# Side-chain replacements in a minibinder against a 2'-5' RNA ligase

The target, a 2'-5' RNA ligase from Bacillaceae: MIYGIACFPSKTIQDMANTFRKRYDSRYELIPPHLTLMEPFELSPGEEEEAVQTMREIGKSIPPYPLHVYKVDSFHPKENKIFLKVDRHQHLQKLHQDLHQSWLGDRILTQKEFTPHITLCQDLRDDEHFDVLDQLKMTMTEETAYVDRMQLFYQLDNEAWTVYETIHLTGKEERSE

The starting 63-residue minibinder: MRRREIEHINYDELSEEQLRFVVEEIKKRKGKSRREIADEVYNLVKEKFGIIFNQINPILKEV

The site had two main parts. Target Lys11, Gln14, Lys22, Tyr28 and Glu29, mostly in helices, met the binder's N-terminal loop. The target's strands and turn from Tyr154 to Thr166 met the binder's second and third helices and the loop between them. All structures and outcomes here were computed rather than measured.

## Trial 1: Ile6Asn/Ile52His/Asn54Ile/Lys61Asn

Applied to the starting binder, these replacements were predicted to be highly detrimental to binding. Binder Ile6 and Ile52 had rested against target Glu29, Asn54 had hydrogen-bonded along Trp161 to Val163, and Lys61 had paired with Glu165. No reliable complex emerged to show which change mattered.

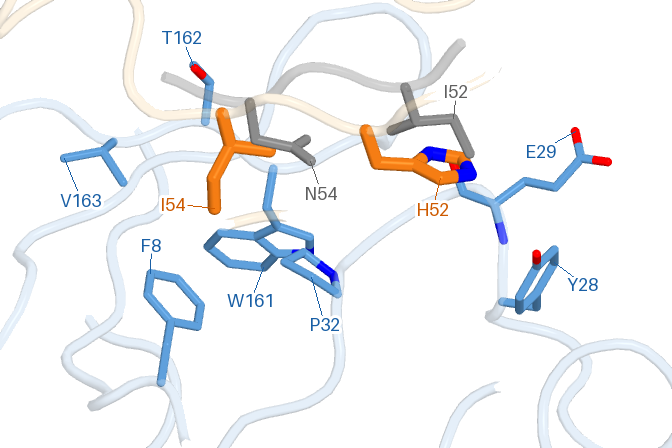
Asn54Ile and Ile52His near target Glu29 and Trp161 to Val163, with old side chains gray, new ones orange and target residues blue. These views use one predicted model apiece and draw its polar contacts as dashes; the discussion ignores those that don't recur across predictions.

## Trial 2: Asp39Gln/Tyr42Ala/Ile52His

This variant was predicted to bind far more loosely, and its placement was uncertain. Binder Asp39 and Tyr42, in helix 2, had both touched target Leu156. Trading the aromatic ring for a methyl group may have cost packing, though Ile52His was also suspect.

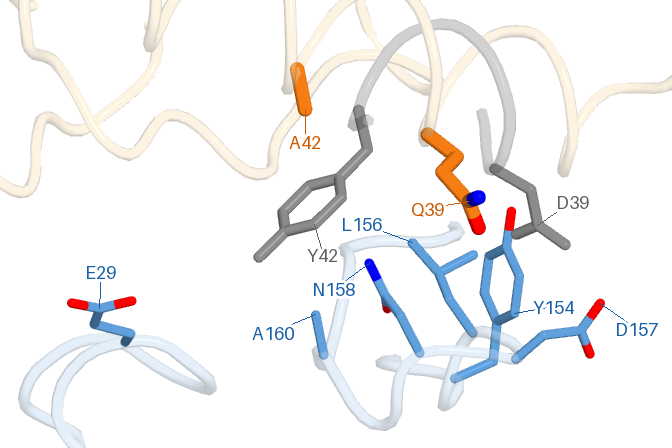
Asp39Gln and Tyr42Ala near target Leu156, Asp157 and Ala160.

## Trial 3: Gln55Glu/Asn57His/Pro58Phe

These replacements boosted predicted binding and were carried forward. In helix 3, binder His57 gave up asparagine's hydrogen bond to the target Val163 backbone, but lay along Val163 to Glu165 and hydrogen-bonded to Thr166. Phe58 leaned on Thr166, whereas proline had touched Val163. Loop position 55 stayed peripheral. The larger rings plausibly covered the strand better, though neither was tested alone.

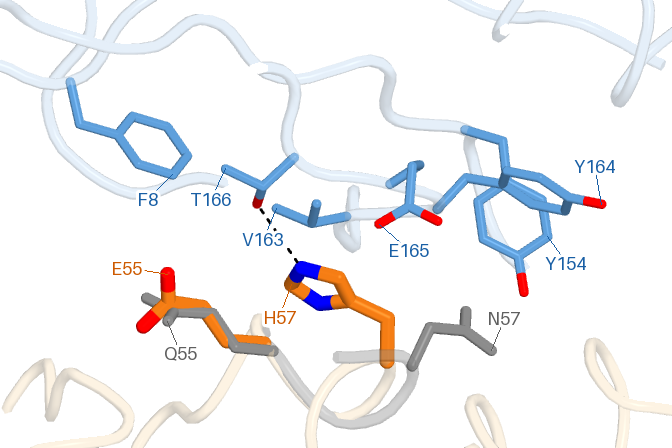
Asn57His and Gln55Glu near target Phe8 and Val163 to Thr166.

## Trial 4: Glu13Arg/Arg34Glu/Lys46Arg

In short, this set's predicted binding was much worse, with no dependable pose. Binder Glu13 had formed a salt bridge with target Lys11, Arg34 had held Tyr164, and Lys46 had paired with Glu29. The two charge reversals may have introduced repulsion near target Lys11 and Glu165.

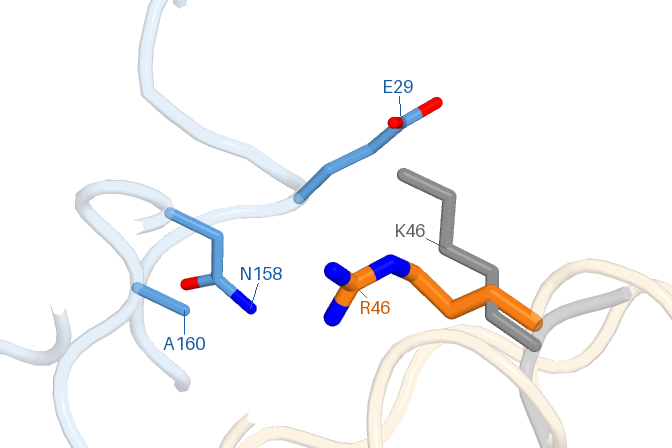
Lys46Arg near target Glu29, with the variant laid onto the earlier pose.

## Trial 5: Glu13Asp

This variant and the running best were predicted to bind about equally. The shorter acid in the binder's loop lost the salt bridge and only grazed target Lys11, suggesting that this pairing contributed little.

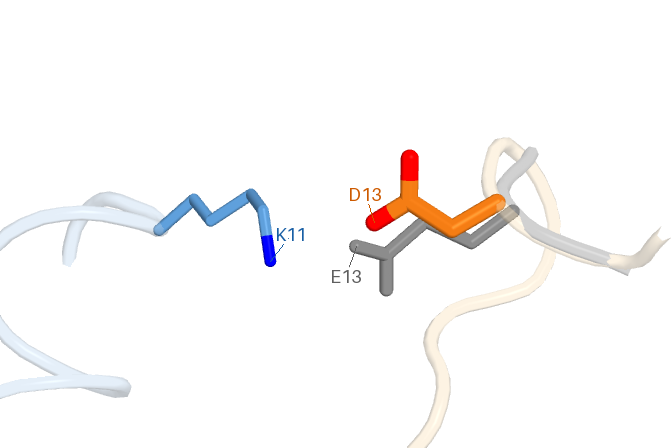
Glu13Asp beside target Lys11.

## Trial 6: Glu13Gln/Asp39Glu/Phe58Gln

This combination was predicted to be detrimental to binding. Binder Gln13 lost the bridge to target Lys11, Glu39 lacked aspartate's hydrogen bonds to the Asp157 and Asn158 backbone, and Gln58 scarcely reached Thr166. Since the bridge had seemed dispensable, the other two losses were likelier causes.

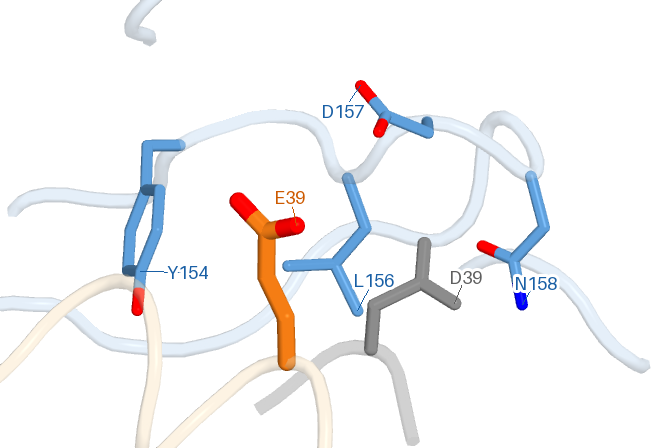
Asp39Glu near target Leu156, Asp157 and Asn158.

## Trial 7: Ile6Lys/Asn10Arg/Ile52Val/Glu55Ala

This variant was expected to bind far more loosely. Binder Ile6 had made a backbone hydrogen bond to target Tyr28, Asn10 had bonded to Gln14, and Ile52 had touched Glu29. Without a credible pose, the contacts could not explain the loss.

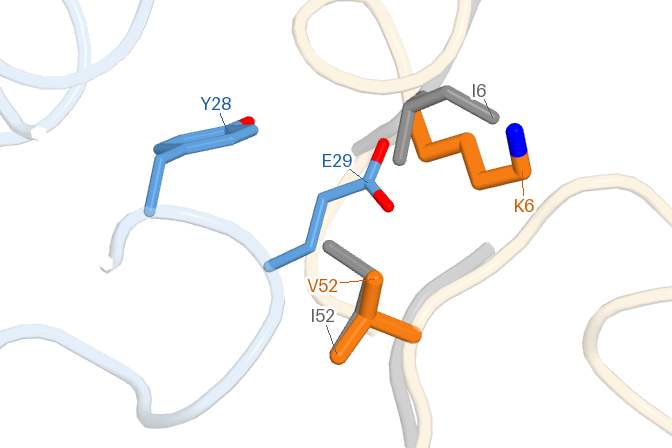
Ile6Lys and Ile52Val near target Tyr28 and Glu29.

## Trial 8: Arg34Pro/Lys46Arg/Asn54Ser

These replacements left predicted binding about as it was. Binder Pro34 lost the hold on target Tyr164, while Arg46 preserved the Glu29 salt bridge. Ser54 dropped the hydrogen bond to Trp161 but kept its backbone bonds to Thr162 and Val163, which need no particular side chain.

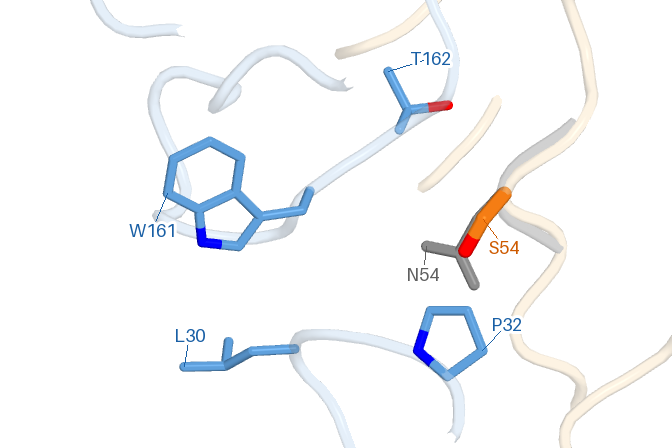
Asn54Ser near target Pro32, Trp161 and Thr162.

## Trial 9: Arg35Asp

In a word, this replacement's predicted binding was better, and it joined the running best. In helix 2, binder Arg35 had touched target Leu156, bonded to the Gln155 backbone and paired with Asp157. Aspartate surrendered these contacts, stayed against Met1 and Tyr154, and gained a hydrogen bond to Tyr154. Binder Asp39 also no longer sat close to the like-charged target Asp157. Together, these changes may have outweighed the lost salt bridge.

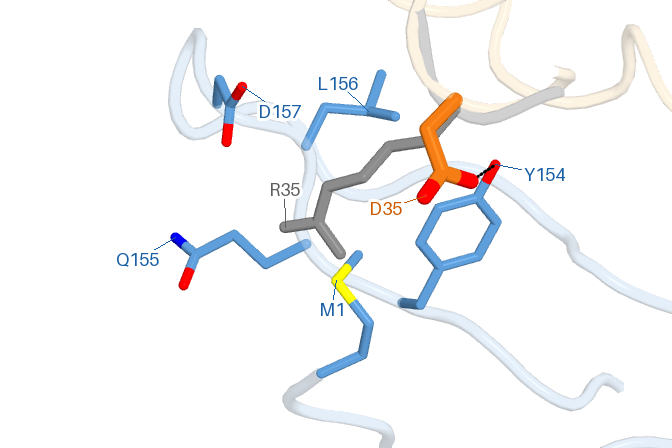
Arg35Asp near target Met1, Tyr154 and Asp157.

## Trial 10: Ile6Thr/Asp39Glu/Tyr42His/Asn54Ser

Against the running best, this variant was predicted to bind tighter, and it took over. Binder Thr6, which carries a hydroxyl, added a hydrogen bond and packing with target Glu29. Glu39 spread across Leu156 to Asn158, despite the nearby negative Asp157. His42 stayed on Ala160 but lost tyrosine's bond to the Glu29 backbone, and Ser54 kept its backbone bonds. Binder Arg4 newly engaged target Lys22 and Tyr28. A better-anchored N-terminal loop was a plausible cause, but no replacement was isolated.

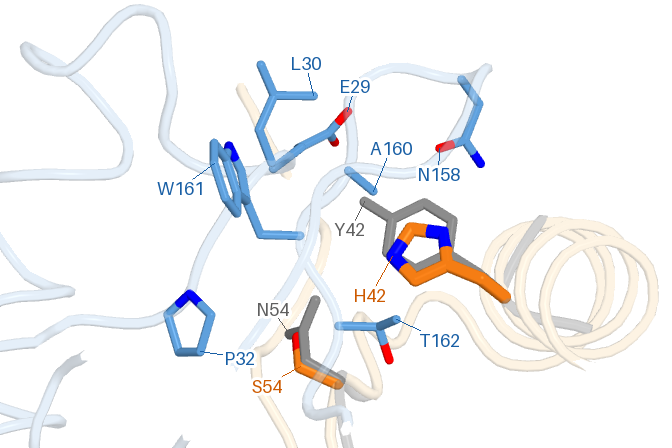
Asn54Ser and Tyr42His near target Glu29, Pro32 and Ala160 to Thr162.

## Trial 11: His8Trp/Arg34Tyr/Asn43Leu

This set was predicted to be highly detrimental to binding. Binder Trp8 kept histidine's contacts and also reached target Asn18 and Glu29. However, Tyr34 left target Tyr164, Leu43 could not hydrogen-bond to Asn158, and packing by binder Glu39 and His42 diminished. Loosening of helix 2 may have outweighed the extra loop contacts.

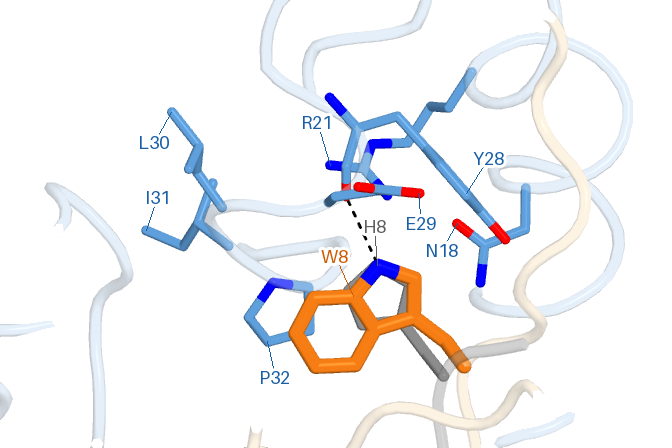
His8Trp near target Asn18, Tyr28, Ile31 and Pro32.

## Trial 12: Lys61Ala

This variant was predicted to bind much like the running best. Alanine removed helix 3's salt bridge to target Glu165. Such surface pairs often add little because water competes for both charges.

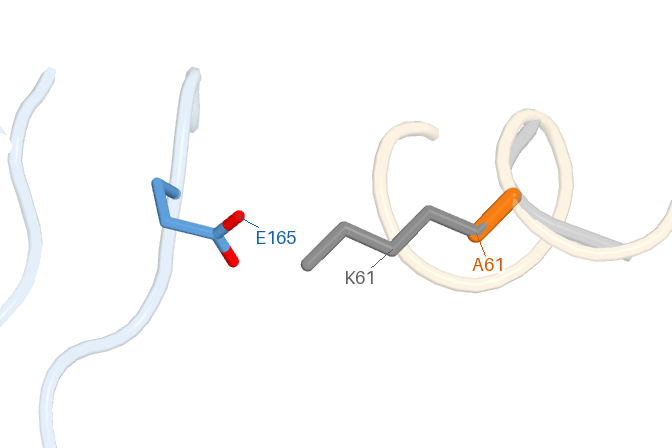
Lys61Ala beside target Glu165.

## Trial 13: Glu7Lys/Glu13Ile/Asp35Ser/Lys46Ser

These replacements sharply reduced predicted binding. The binder lost its salt bridges to target Lys22, Lys11 and Glu29, and Ser35 lost the hydrogen bond to Tyr154. The pose shifted, releasing binder Arg4 and Thr6 from target Tyr28. The losses may have been cumulative.

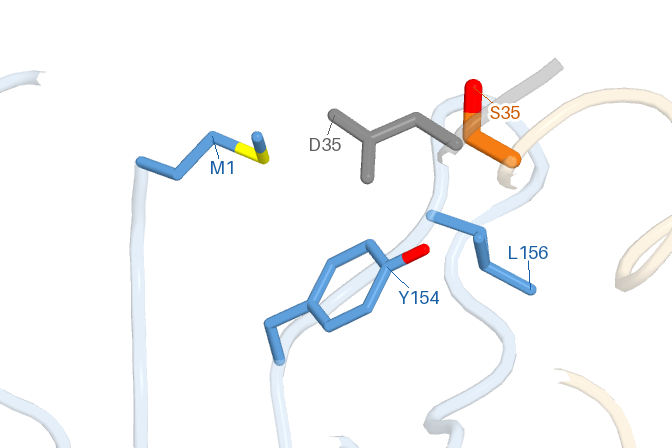
Asp35Ser near target Met1, Tyr154 and Leu156.

## Trial 14: Arg4Gln/Arg34Leu/Ile52Arg

The predicted verdict on this set was much worse binding. Binder Gln4 lost arginine's bonds to the target Lys22 and Asp25 backbone, and Leu34 made no lasting contact. Arg52 left target Glu29 for the backbone of Leu30 and Trp161. The binder moved, breaking bonds from its Thr6, Glu7 and His8, which again pointed to the N-terminal loop as an anchor.

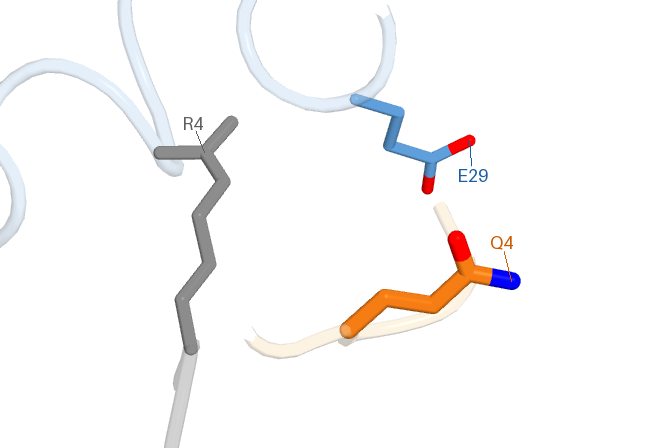
Arg4Gln and target Glu29, with the old binder laid onto the new pose.

## Trial 15: Asn43Asp

This variant and the running best were expected to bind about the same. Aspartate, similar in shape to asparagine, preserved the hydrogen bond from helix 2 to target Asn158.

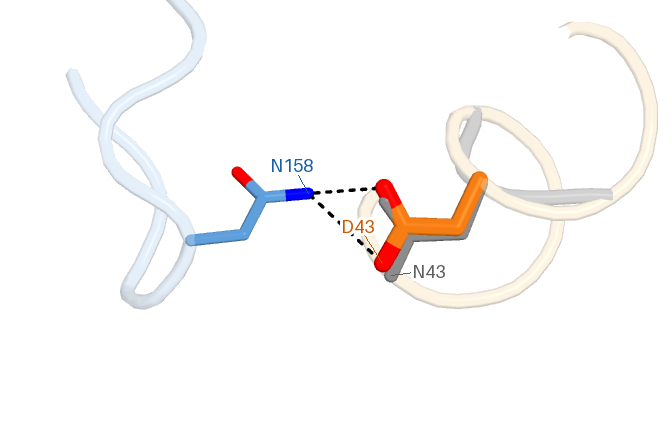
Asn43Asp beside target Asn158.

## Trial 16: Glu7Ala/Glu13Asp/Ala38Met

This combination was predicted to be detrimental to binding. Binder Ala7 lost the bridge to target Lys22, and Asp13 touched Lys11 without pairing. Met38 reached target Thr162, whereas alanine had sat on Leu156, and binder Asp35 stopped packing against target Tyr154. Since Glu13Asp alone had been neutral, the lost Lys22 bridge or the added bulk seemed likelier causes.

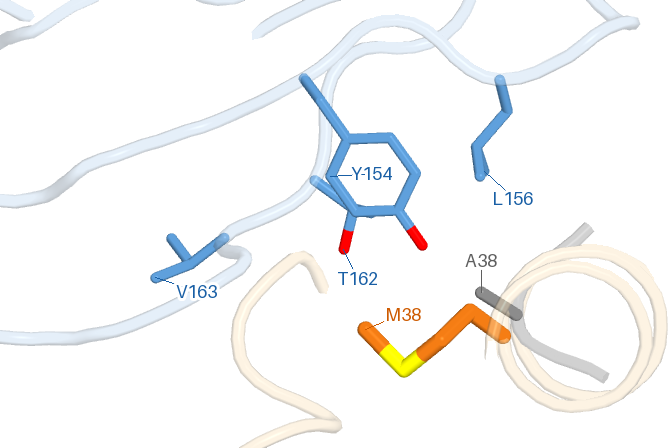
Ala38Met near target Tyr154, Leu156 and Thr162.

## Trial 17: Glu39Thr

This variant was predicted to bind about as tightly as the running best. Binder Thr39 touched only target Asn158, giving up glutamate's wider packing and hydrogen bond but also its charge beside Asp157. These effects may have cancelled.

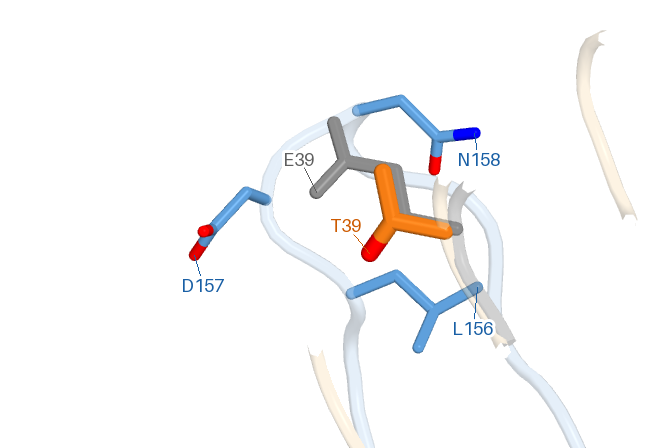
Glu39Thr near target Leu156, Asp157 and Asn158.

## Trial 18: Glu13Thr/Arg34Val/Ala38Gly

These replacements greatly reduced predicted binding and left no trustworthy pose. They removed the side chains that had met target Lys11, Tyr164 and Leu156. Valine and glycine may also have unsettled helix 2, although proline had been tolerated at binder position 34.

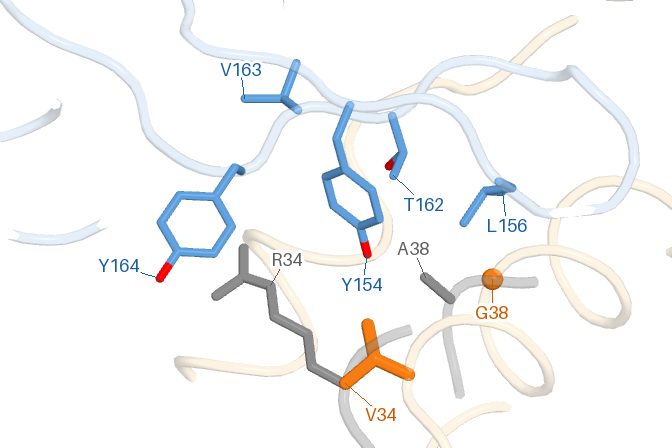
Arg34Val and Ala38Gly near target Leu156 and Tyr164.

## Trial 19: Arg4Gln/Glu7Met/His8Phe/Arg34Val

Summed up, this set's predicted binding was far worse, and the binder could not be placed reliably. Three replacements altered the loop that had gripped target Lys22, Asp25 and Tyr28, plausibly stripping its polar contacts, while Val34 removed the arginine at target Tyr164.

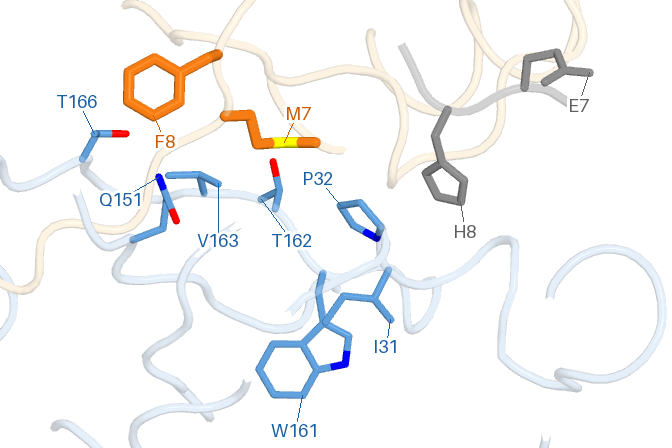
His8Phe and Glu7Met, with the variant laid onto the earlier pose and target residues including Ile31 and Pro32.

## The resulting design

The overall best came from trial 10 and included the replacements from trials 3 and 9. It was predicted to bind far better than the start, with a confidently modelled interface.

Its sequence: MRRRETEHINYDELSEEQLRFVVEEIKKRKGKSRDEIAEEVHNLVKEKFGIIFSEIHFILKEV

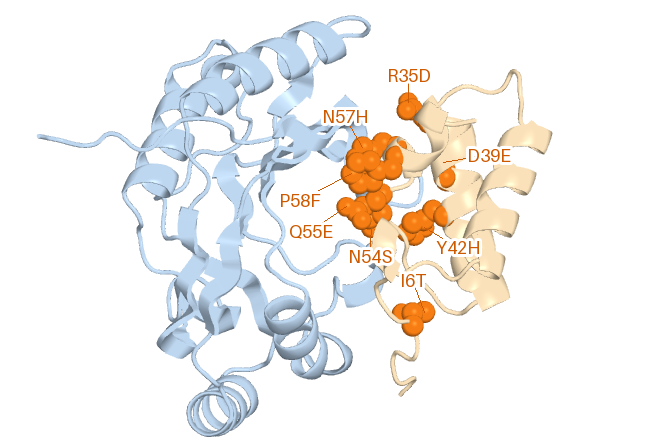
The whole complex, with the target pale blue, the binder pale orange and side chains differing from the start as orange spheres.

## What this target wanted from a binder

Around target Lys22, Tyr28 and Glu29, the predictions favored a polar binder loop bearing Arg4, Thr6, Glu7 and His8, supported by a positive side chain at 46 and isoleucine at 52.

Along target Tyr154 to Thr166, they favored aspartate at binder position 35, the only improvement shown in isolation. The best design also had a small alanine at 38, histidine at 42, backbone hydrogen bonding at 54, and rings at 57 and 58. Asparagine or aspartate served at 43, and glutamate or threonine at 39. The salt bridges from binder positions 13 and 61 were individually dispensable.

The predictions disfavored sets that removed several polar contacts, reversed the charge of binder Glu7 or Glu13, or replaced Ile52, Ala38 or Arg34, the set containing Pro34 excepted. These warnings came from combined replacements, so they applied less certainly to any single position.